# Mutating a minibinder against a bacterial SnoaL-like domain-containing protein

Target, the SnoaL-like domain-containing protein: MHPIAESISGSRYASLAAADAGTPLAALEQFYAAFNARDLGLMARNWARTDDIALDNPLGGIRRGWAEIQPLYERLFSGPARVYVEFHDYTLHAGPELFYAVRRGRGHFRCGGHEIALAIRTSRVFRDAGDGWKQVHHHGSIEAPVLPRYRAAVLGAQSGPGAVNGGRNGEG

Starting minibinder, 68 residues: SGNLTDDEATLVGRATVQALRAAVADPRALDPEERQGARNLADGIQRILDAGDMEALHAILDLLEAGF

Predicted starting complex, target first:
Amino acid sequence: MHPIAESISGSRYASLAAADAGTPLAALEQFYAAFNARDLGLMARNWARTDDIALDNPLGGIRRGWAEIQPLYERLFSGPARVYVEFHDYTLHAGPELFYAVRRGRGHFRCGGHEIALAIRTSRVFRDAGDGWKQVHHHGSIEAPVLPRYRAAVLGAQSGPGAVNGGRNGEG
Amino acid sequence: SGNLTDDEATLVGRATVQALRAAVADPRALDPEERQGARNLADGIQRILDAGDMEALHAILDLLEAGF
């Protein structure tokens, strides 16, 4: 399966929703429209309200339920950063009750004269809730598998007290 | 960064830079696009840390906490 070349930025949301608001592609575009417009109300309509919704963020932890997820968006959208994000290099997977997209978010962060080009790995899962397709899960990770790679790189690189860098205690 | 103090945000920012730079150094961890993205993020956070810009530090951590 080849990744789709076109990015998803939310720019097509208005036209997709006007044609058929009930599609999973409209729901995926809706997320990025809400994010890039800093629209908490639209973001709230994108997420389901079931007990099983979750967001796994790249800094750690899992947020479960809208009461835990909403403050993440509220803090970001009310804060000083200007962020543009899009979904690219992705595959889409549709089943009877689930739709999910897997691969990468990218974009730009600007705040206080700082500018950072962004990339994370991301997945989004939507469920047909009867009243529209709603996001039930987001997983985002920075482009680094932190703990497993850190342990392997640090602990595996040292072989014991007799190593050339003998002052270091790097035993696994 | 919600409830993080400035000191806690600094520790998280430093840990994030360290983790990203470790992944960049491992040729098996990332393809070239991933490696450049990780490098950009690590360097950007480090510049924010070096500047002592706590507002920008909290903002980039808030973005990472929300994901995209």

The site combined a hydrophobic region, including target Phe35, Phe109, Leu118 and Ile120, with charged residues such as Arg75, Arg104 and Arg149. The binder's first helix lay against target Ile142 and Val146, its second ran from Arg104 to His114, and its third helix and tail met the hydrophobic region. All structures and outcomes described here were computed, not measured.

## p.Ile45Thr/p.Phe68Arg

The variant p.Ile45Thr/p.Phe68Arg ranked lower than the starting design. Binder Arg68 still met target Phe35, Val85 and Ile120, but lost Phe68's packing against Leu118 and backbone hydrogen bond to Tyr32. Placing a charge among hydrophobic residues was the likelier cost, since binder position 45 only grazed target Ile116 either way.

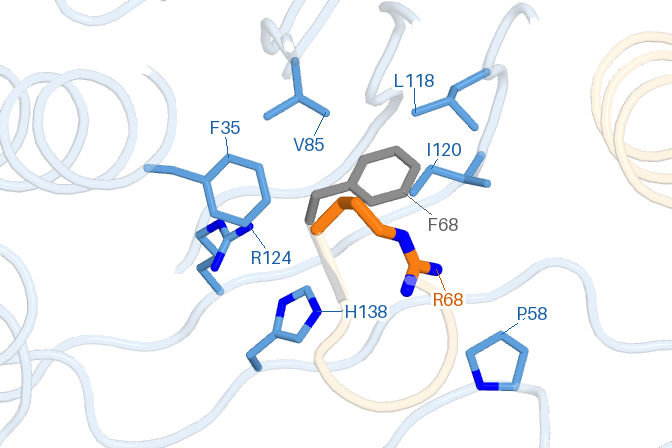
The p.Phe68Arg mutation, with the old side chain gray, the new one orange and target residues, including Phe35, Leu118 and Ile120, blue. Dashes in these pictures mark polar contacts in a single prediction; the text follows the consensus of the predictions, so the two can differ.

## p.Asn40Asp

Predicted affinity held steady with p.Asn40Asp, which was not kept. Both similarly sized side chains rested against target Ala117, suggesting that this second-helix position tolerated a charge.

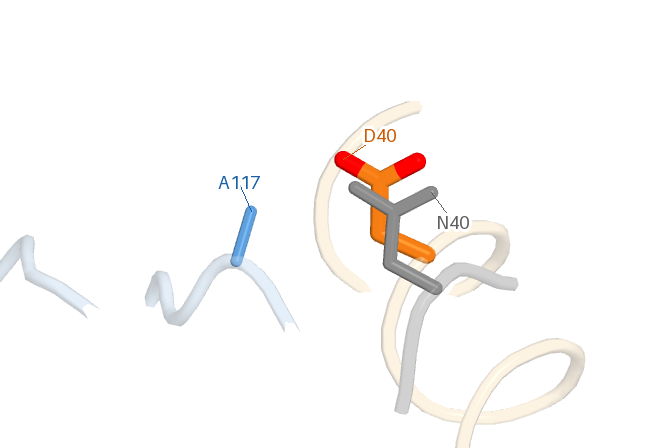
The p.Asn40Asp mutation with target Ala117.

## p.Ser1Gln/p.Leu64Asp

The modelled interaction got much weaker with p.Ser1Gln/p.Leu64Asp. Binder Leu64, in the third helix, had packed against target Leu59. Aspartate kept that contact and hydrogen-bonded to Leu59's backbone, but binder Glu65 lost its backbone bond to target Asn57. Position 1 remained peripheral, so stripping water from the new carboxylate was the more plausible penalty.

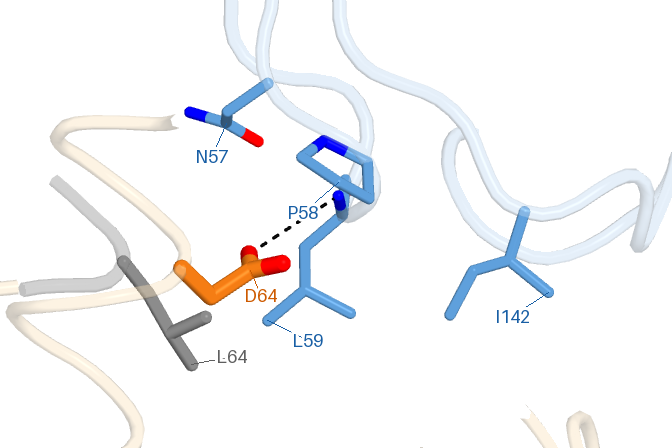
The p.Leu64Asp mutation with target Asn57, Pro58, Leu59 and Ile142.

## p.Ala51Thr

The p.Ala51Thr variant ranked about level with the start. In the second helix, threonine packed against target His114, which alanine had only brushed, while binder Asn40 lost contact with target Ala117.

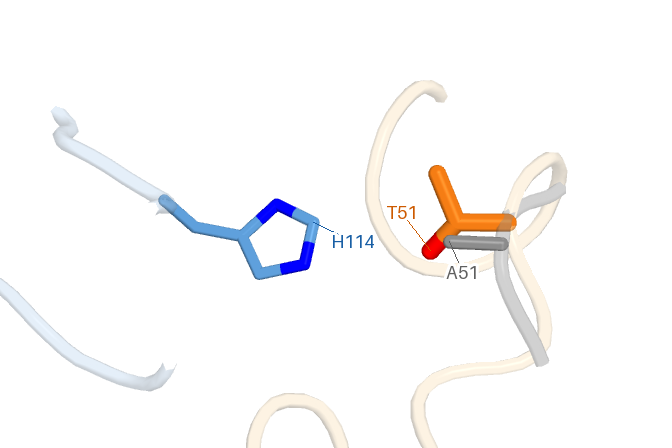
The p.Ala51Thr mutation with target His114.

## p.Ala38Leu/p.Glu65Asn

By the score, p.Ala38Leu/p.Glu65Asn was neither superior nor inferior. Binder Leu38 reached target Ile142, while position 65 exchanged salt bridges with target Arg63 and Arg75 for an added hydrogen bond to Asn57. New hydrophobic packing may have offset the lost charge pairs, or neither may have mattered much.

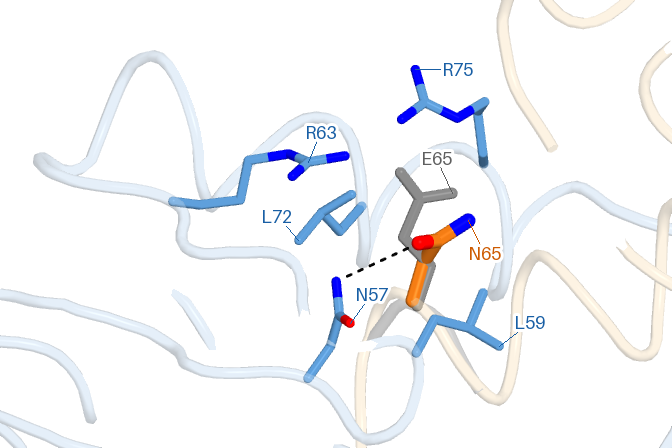
The p.Glu65Asn mutation with target Asn57, Arg63 and Arg75.

## p.Gly44Leu

Predicted affinity fell with p.Gly44Leu. Leucine added packing against target His114 and Ile116, but along the same helix binder Asn40 left target Ala117, and binder Arg47 lost its hydrogen bond to the backbone of target Glu115. Glycine, lacking a side chain, probably let the second helix sit close to this strand.

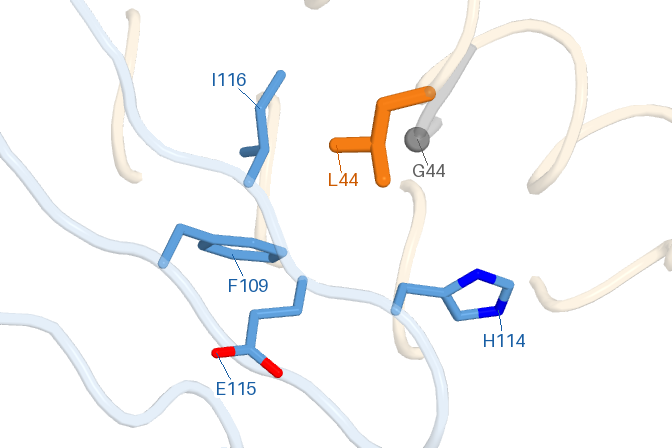
The p.Gly44Leu mutation with target His114, Glu115 and Ile116.

## p.Leu20Met/p.Glu33Asp

The pair p.Leu20Met/p.Glu33Asp left the ranking essentially unchanged. Binder Met20 retained target Ile142 and added Ala144, while the shorter Asp33 withdrew from the like charge of target Asp89. These apparently helpful changes did not explain the flat result.

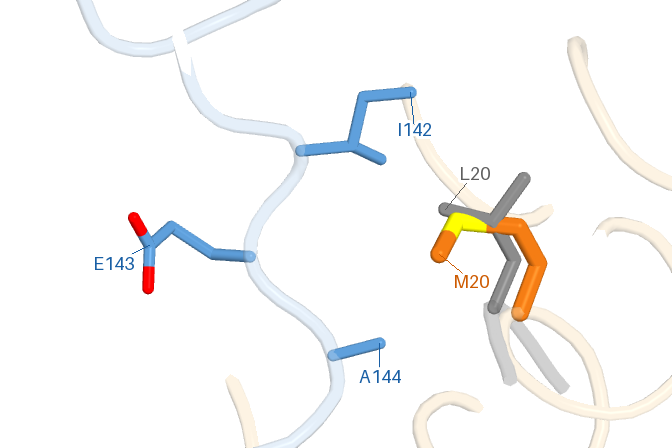
The p.Leu20Met mutation with target Ile142, Glu143 and Ala144.

## p.Ala19Trp/p.Glu65Asp

Combining p.Ala19Trp/p.Glu65Asp gave a poorer predicted binder. Binder Asp65 preserved the salt bridges to target Arg63 and Arg75, whereas Trp19 lost alanine's packing against target Val146 and only skimmed Pro145. The bulky ring may have fitted badly, although it was not tested alone.

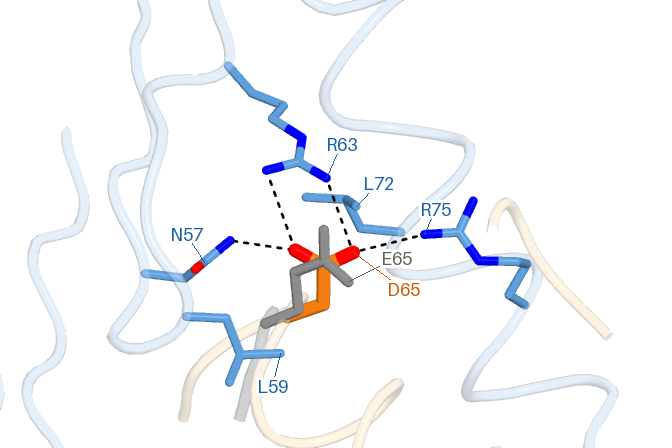
The p.Glu65Asp mutation with target Asn57, Arg63 and Arg75.

## p.Leu64Arg

The single mutation p.Leu64Arg was inferior by the score. Arginine still lay against target Leu59 and gained a backbone hydrogen bond to Asn57. As with aspartate, a charged group seemed a poor substitute for leucine beside a nonpolar partner.

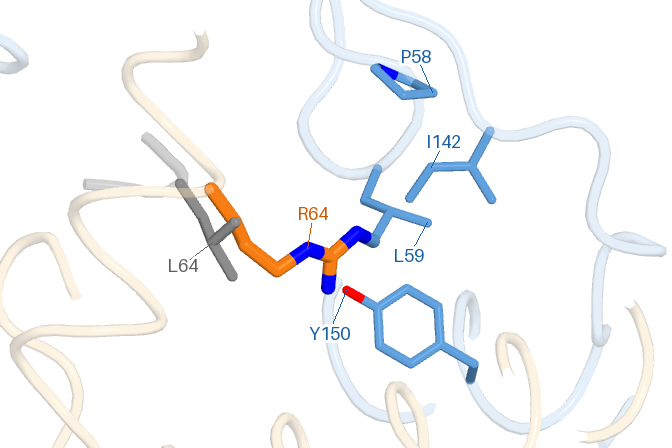
The p.Leu64Arg mutation with target Pro58, Leu59, Ile142 and Tyr150.

## p.Gln18Phe

With p.Gln18Phe, the modelled interaction stayed about as strong, and the starting design remained the current lead. Binder Gln18, in the first helix, had only grazed target Tyr150, and phenylalanine found no lasting partner.

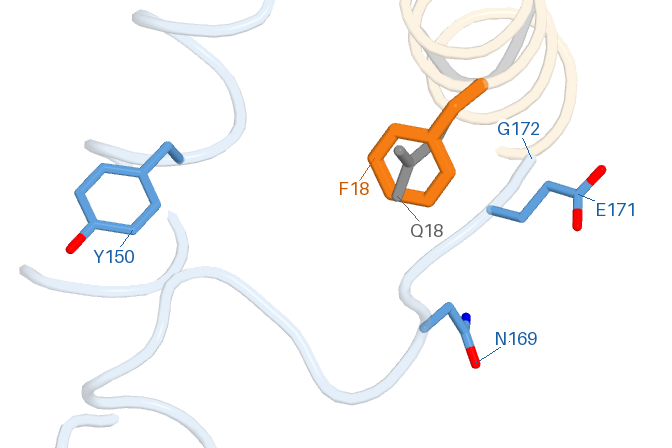
The p.Gln18Phe mutation with target Tyr150, Asn169, Glu171 and Gly172.

## p.Gln18Glu

Predicted affinity rose with p.Gln18Glu, and this variant became the current lead. Glutamate made only marginal contact with target Arg149, but binder Leu11 and Val12 now packed against target Tyr150, and binder Ala15 against Arg149. Attraction between opposite charges may have drawn the first helix into place without a steady salt bridge.

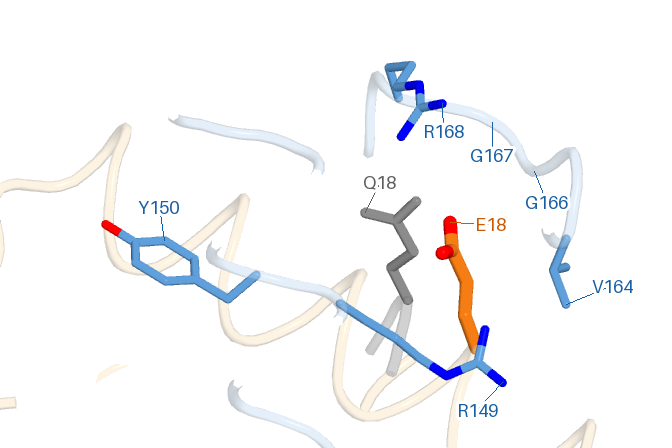
The p.Gln18Glu mutation with target Arg149, Tyr150 and Arg168.

## p.Leu63Ala

Adding p.Leu63Ala produced a variant that ranked lower than the current lead. From the third helix, leucine had nestled among target Phe35, Leu76, Val83, Phe109 and Leu118. Alanine scarcely reached this pocket, presumably leaving a cavity, and the newly gained first-helix contacts also disappeared.

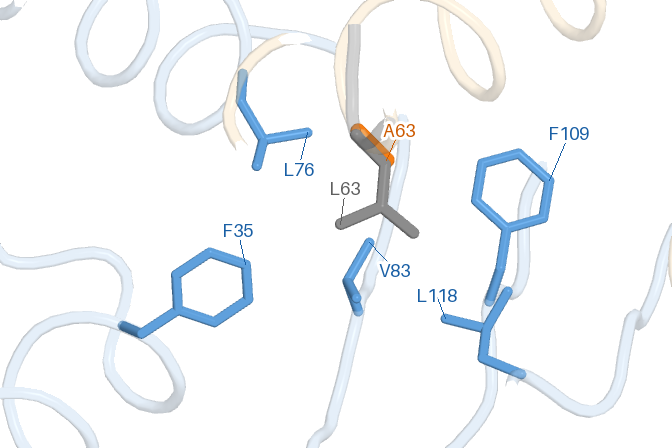
The p.Leu63Ala mutation with target Phe35, Leu76, Val83, Phe109 and Leu118.

## p.Gly37Leu/p.Gly67Phe

The variant p.Gly37Leu/p.Gly67Phe was a far poorer predicted binder. Binder Leu37 gained packing against target Ala119, and Phe67 against a patch including target Pro58, Ile120 and His138, yet the first helix lost contacts with Arg149 and Tyr150. Replacing either glycine may have shifted the binder or restricted its backbone, outweighing the added contacts.

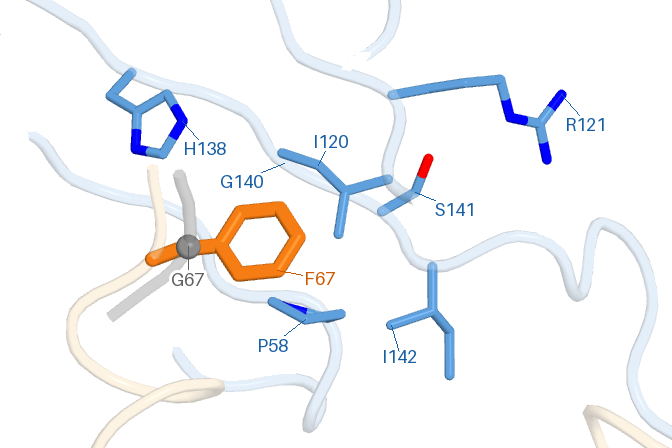
The p.Gly67Phe mutation with target Pro58, Ile120, His138 and Ile142.

## p.Ala15Arg/p.Phe68Leu

The modelled interaction got weaker with p.Ala15Arg/p.Phe68Leu. Binder Arg15 lost alanine's packing against target Arg149 and Tyr150, perhaps through bulk and charge repulsion. Binder Leu68 kept the hydrophobic partners of Phe68 but lost backbone hydrogen bonds to target Tyr32 and His138. Either mutation could have been responsible.

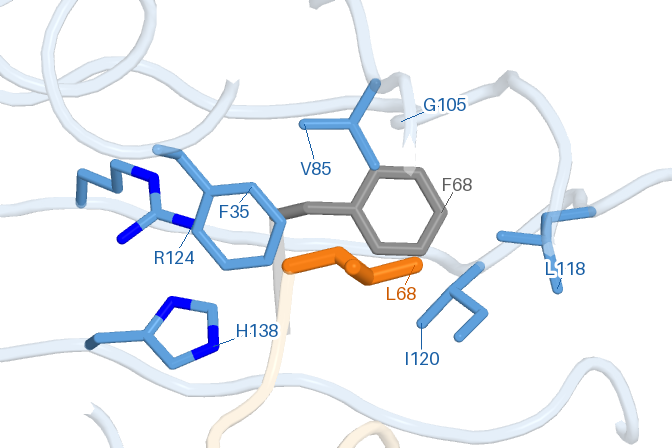
The p.Phe68Leu mutation with target Phe35, Val85, Leu118, Ile120 and His138.

## p.Gly2Ala/p.Glu34Asp

The pair p.Gly2Ala/p.Glu34Asp ranked higher and joined Glu18 in the current lead. Binder Ala2 packed against target Arg75, which glycine had hardly reached. In the second helix, Asp34 kept the salt bridges to target Arg104 and Arg121, though it no longer packed against the latter. The gain could have come from the added methyl group, from a shorter acid with less flexibility to lose, or from both.

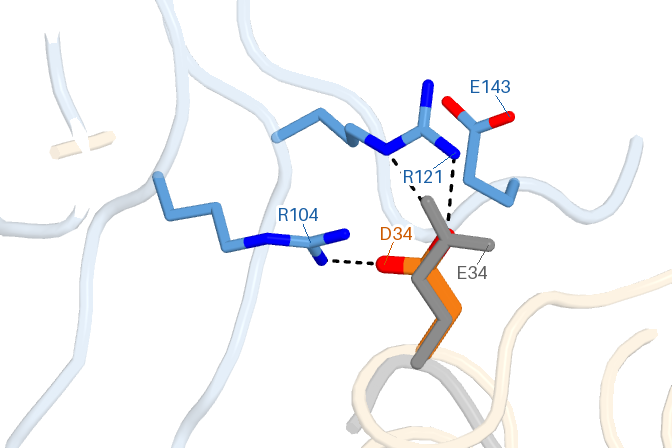
The p.Glu34Asp mutation with target Arg104, Arg121 and Glu143.

## p.Leu20Thr/p.Gly44Met

Predicted affinity fell sharply with p.Leu20Thr/p.Gly44Met. The smaller, polar Thr20 gave up leucine's packing against target Ile142, and other first-helix contacts with Val146 and Tyr150 vanished. Binder Met44 pressed against target Phe109 and Ile116. Crowding at position 44 would fit the earlier leucine result, but the two effects were not separated.

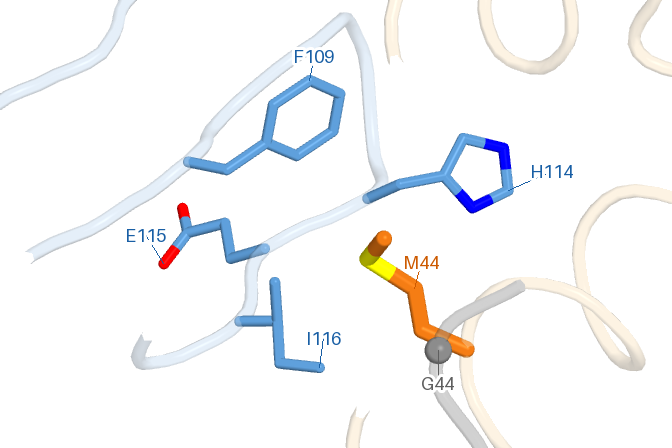
The p.Gly44Met mutation with target Phe109, His114, Glu115 and Ile116.

## p.Arg47Gln/p.Ile60Val

The variant p.Arg47Gln/p.Ile60Val was a comparable predicted binder and was not carried forward. Binder Gln47 lost the hydrogen bond to the backbone of target Glu115, and Val60 kept target Phe109 but released Ile116. Binder Leu41 now met Ile116, possibly compensating.

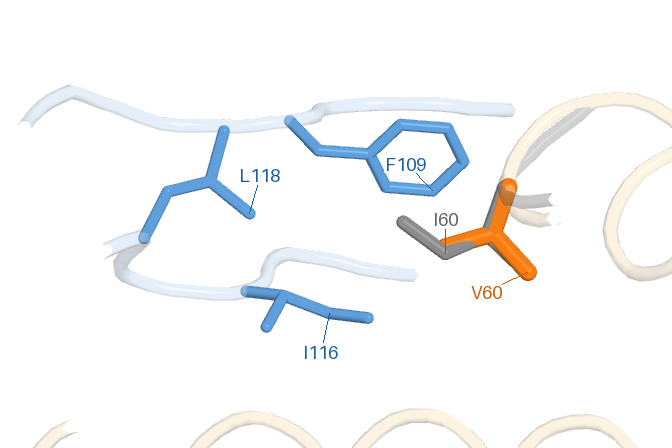
The p.Ile60Val mutation with target Phe109, Ile116 and Leu118.

## p.Leu64Gln

By the score, p.Leu64Gln was far inferior to the current lead. Glutamine still touched target Leu59, but binder Ala19, Leu20 and Asp34 lost their respective contacts with target Ala144, Ile142 and Arg121. Even a neutral polar residue was thus disfavored, suggesting that leucine's hydrophobic character mattered here.

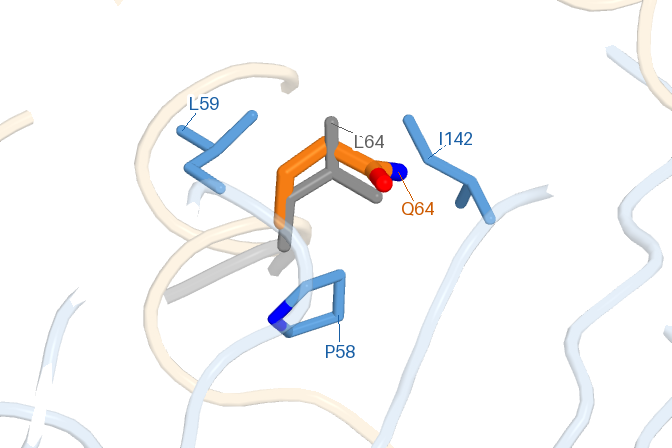
The p.Leu64Gln mutation with target Pro58, Leu59 and Ile142.

## The final design and what the target wanted

The best design, p.Gly2Ala/p.Gln18Glu/p.Glu34Asp, ranked far higher than the start and had a confidently predicted interface.

Final sequence: SANLTDDEATLVGRATVEALRAAVADPRALDPEDRQGARNLADGIQRILDAGDMEALHAILDLLEAGF

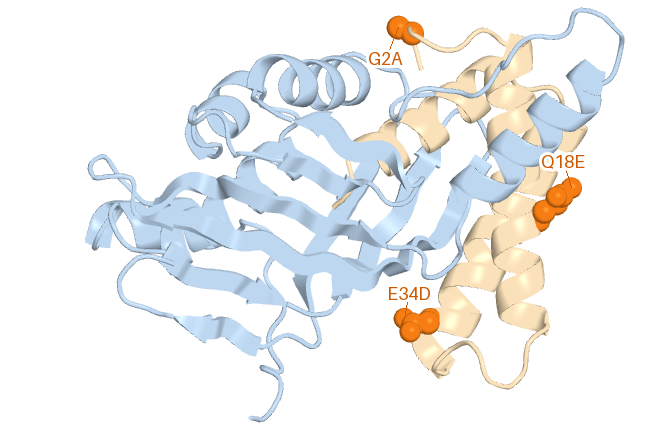
The final complex, with the target pale blue, the binder pale orange and the mutated side chains as orange spheres.

The predictions favored hydrophobic anchors on the binder's third helix and tail: Leu63 in the pocket containing target Phe109, Leu64 against target Leu59 and, on less direct evidence, Phe68 beside target Phe35 and Ile120. Around these, they favored acids facing target arginines, with binder Glu18 near Arg149 and Asp34 bridging Arg104 and Arg121, although Asp34 was only tested alongside Ala2. Binder positions 40, 47, 51 and 60 tolerated modest changes.

The predictions disfavored shrinking binder Leu63, making position 64 polar or charged, and adding bulk at Gly44. Paired mutations also suggested keeping positions 15, 19, 37 and 67 small. Larger side chains that added local contacts tended to rank lower when contacts elsewhere along the helices were lost.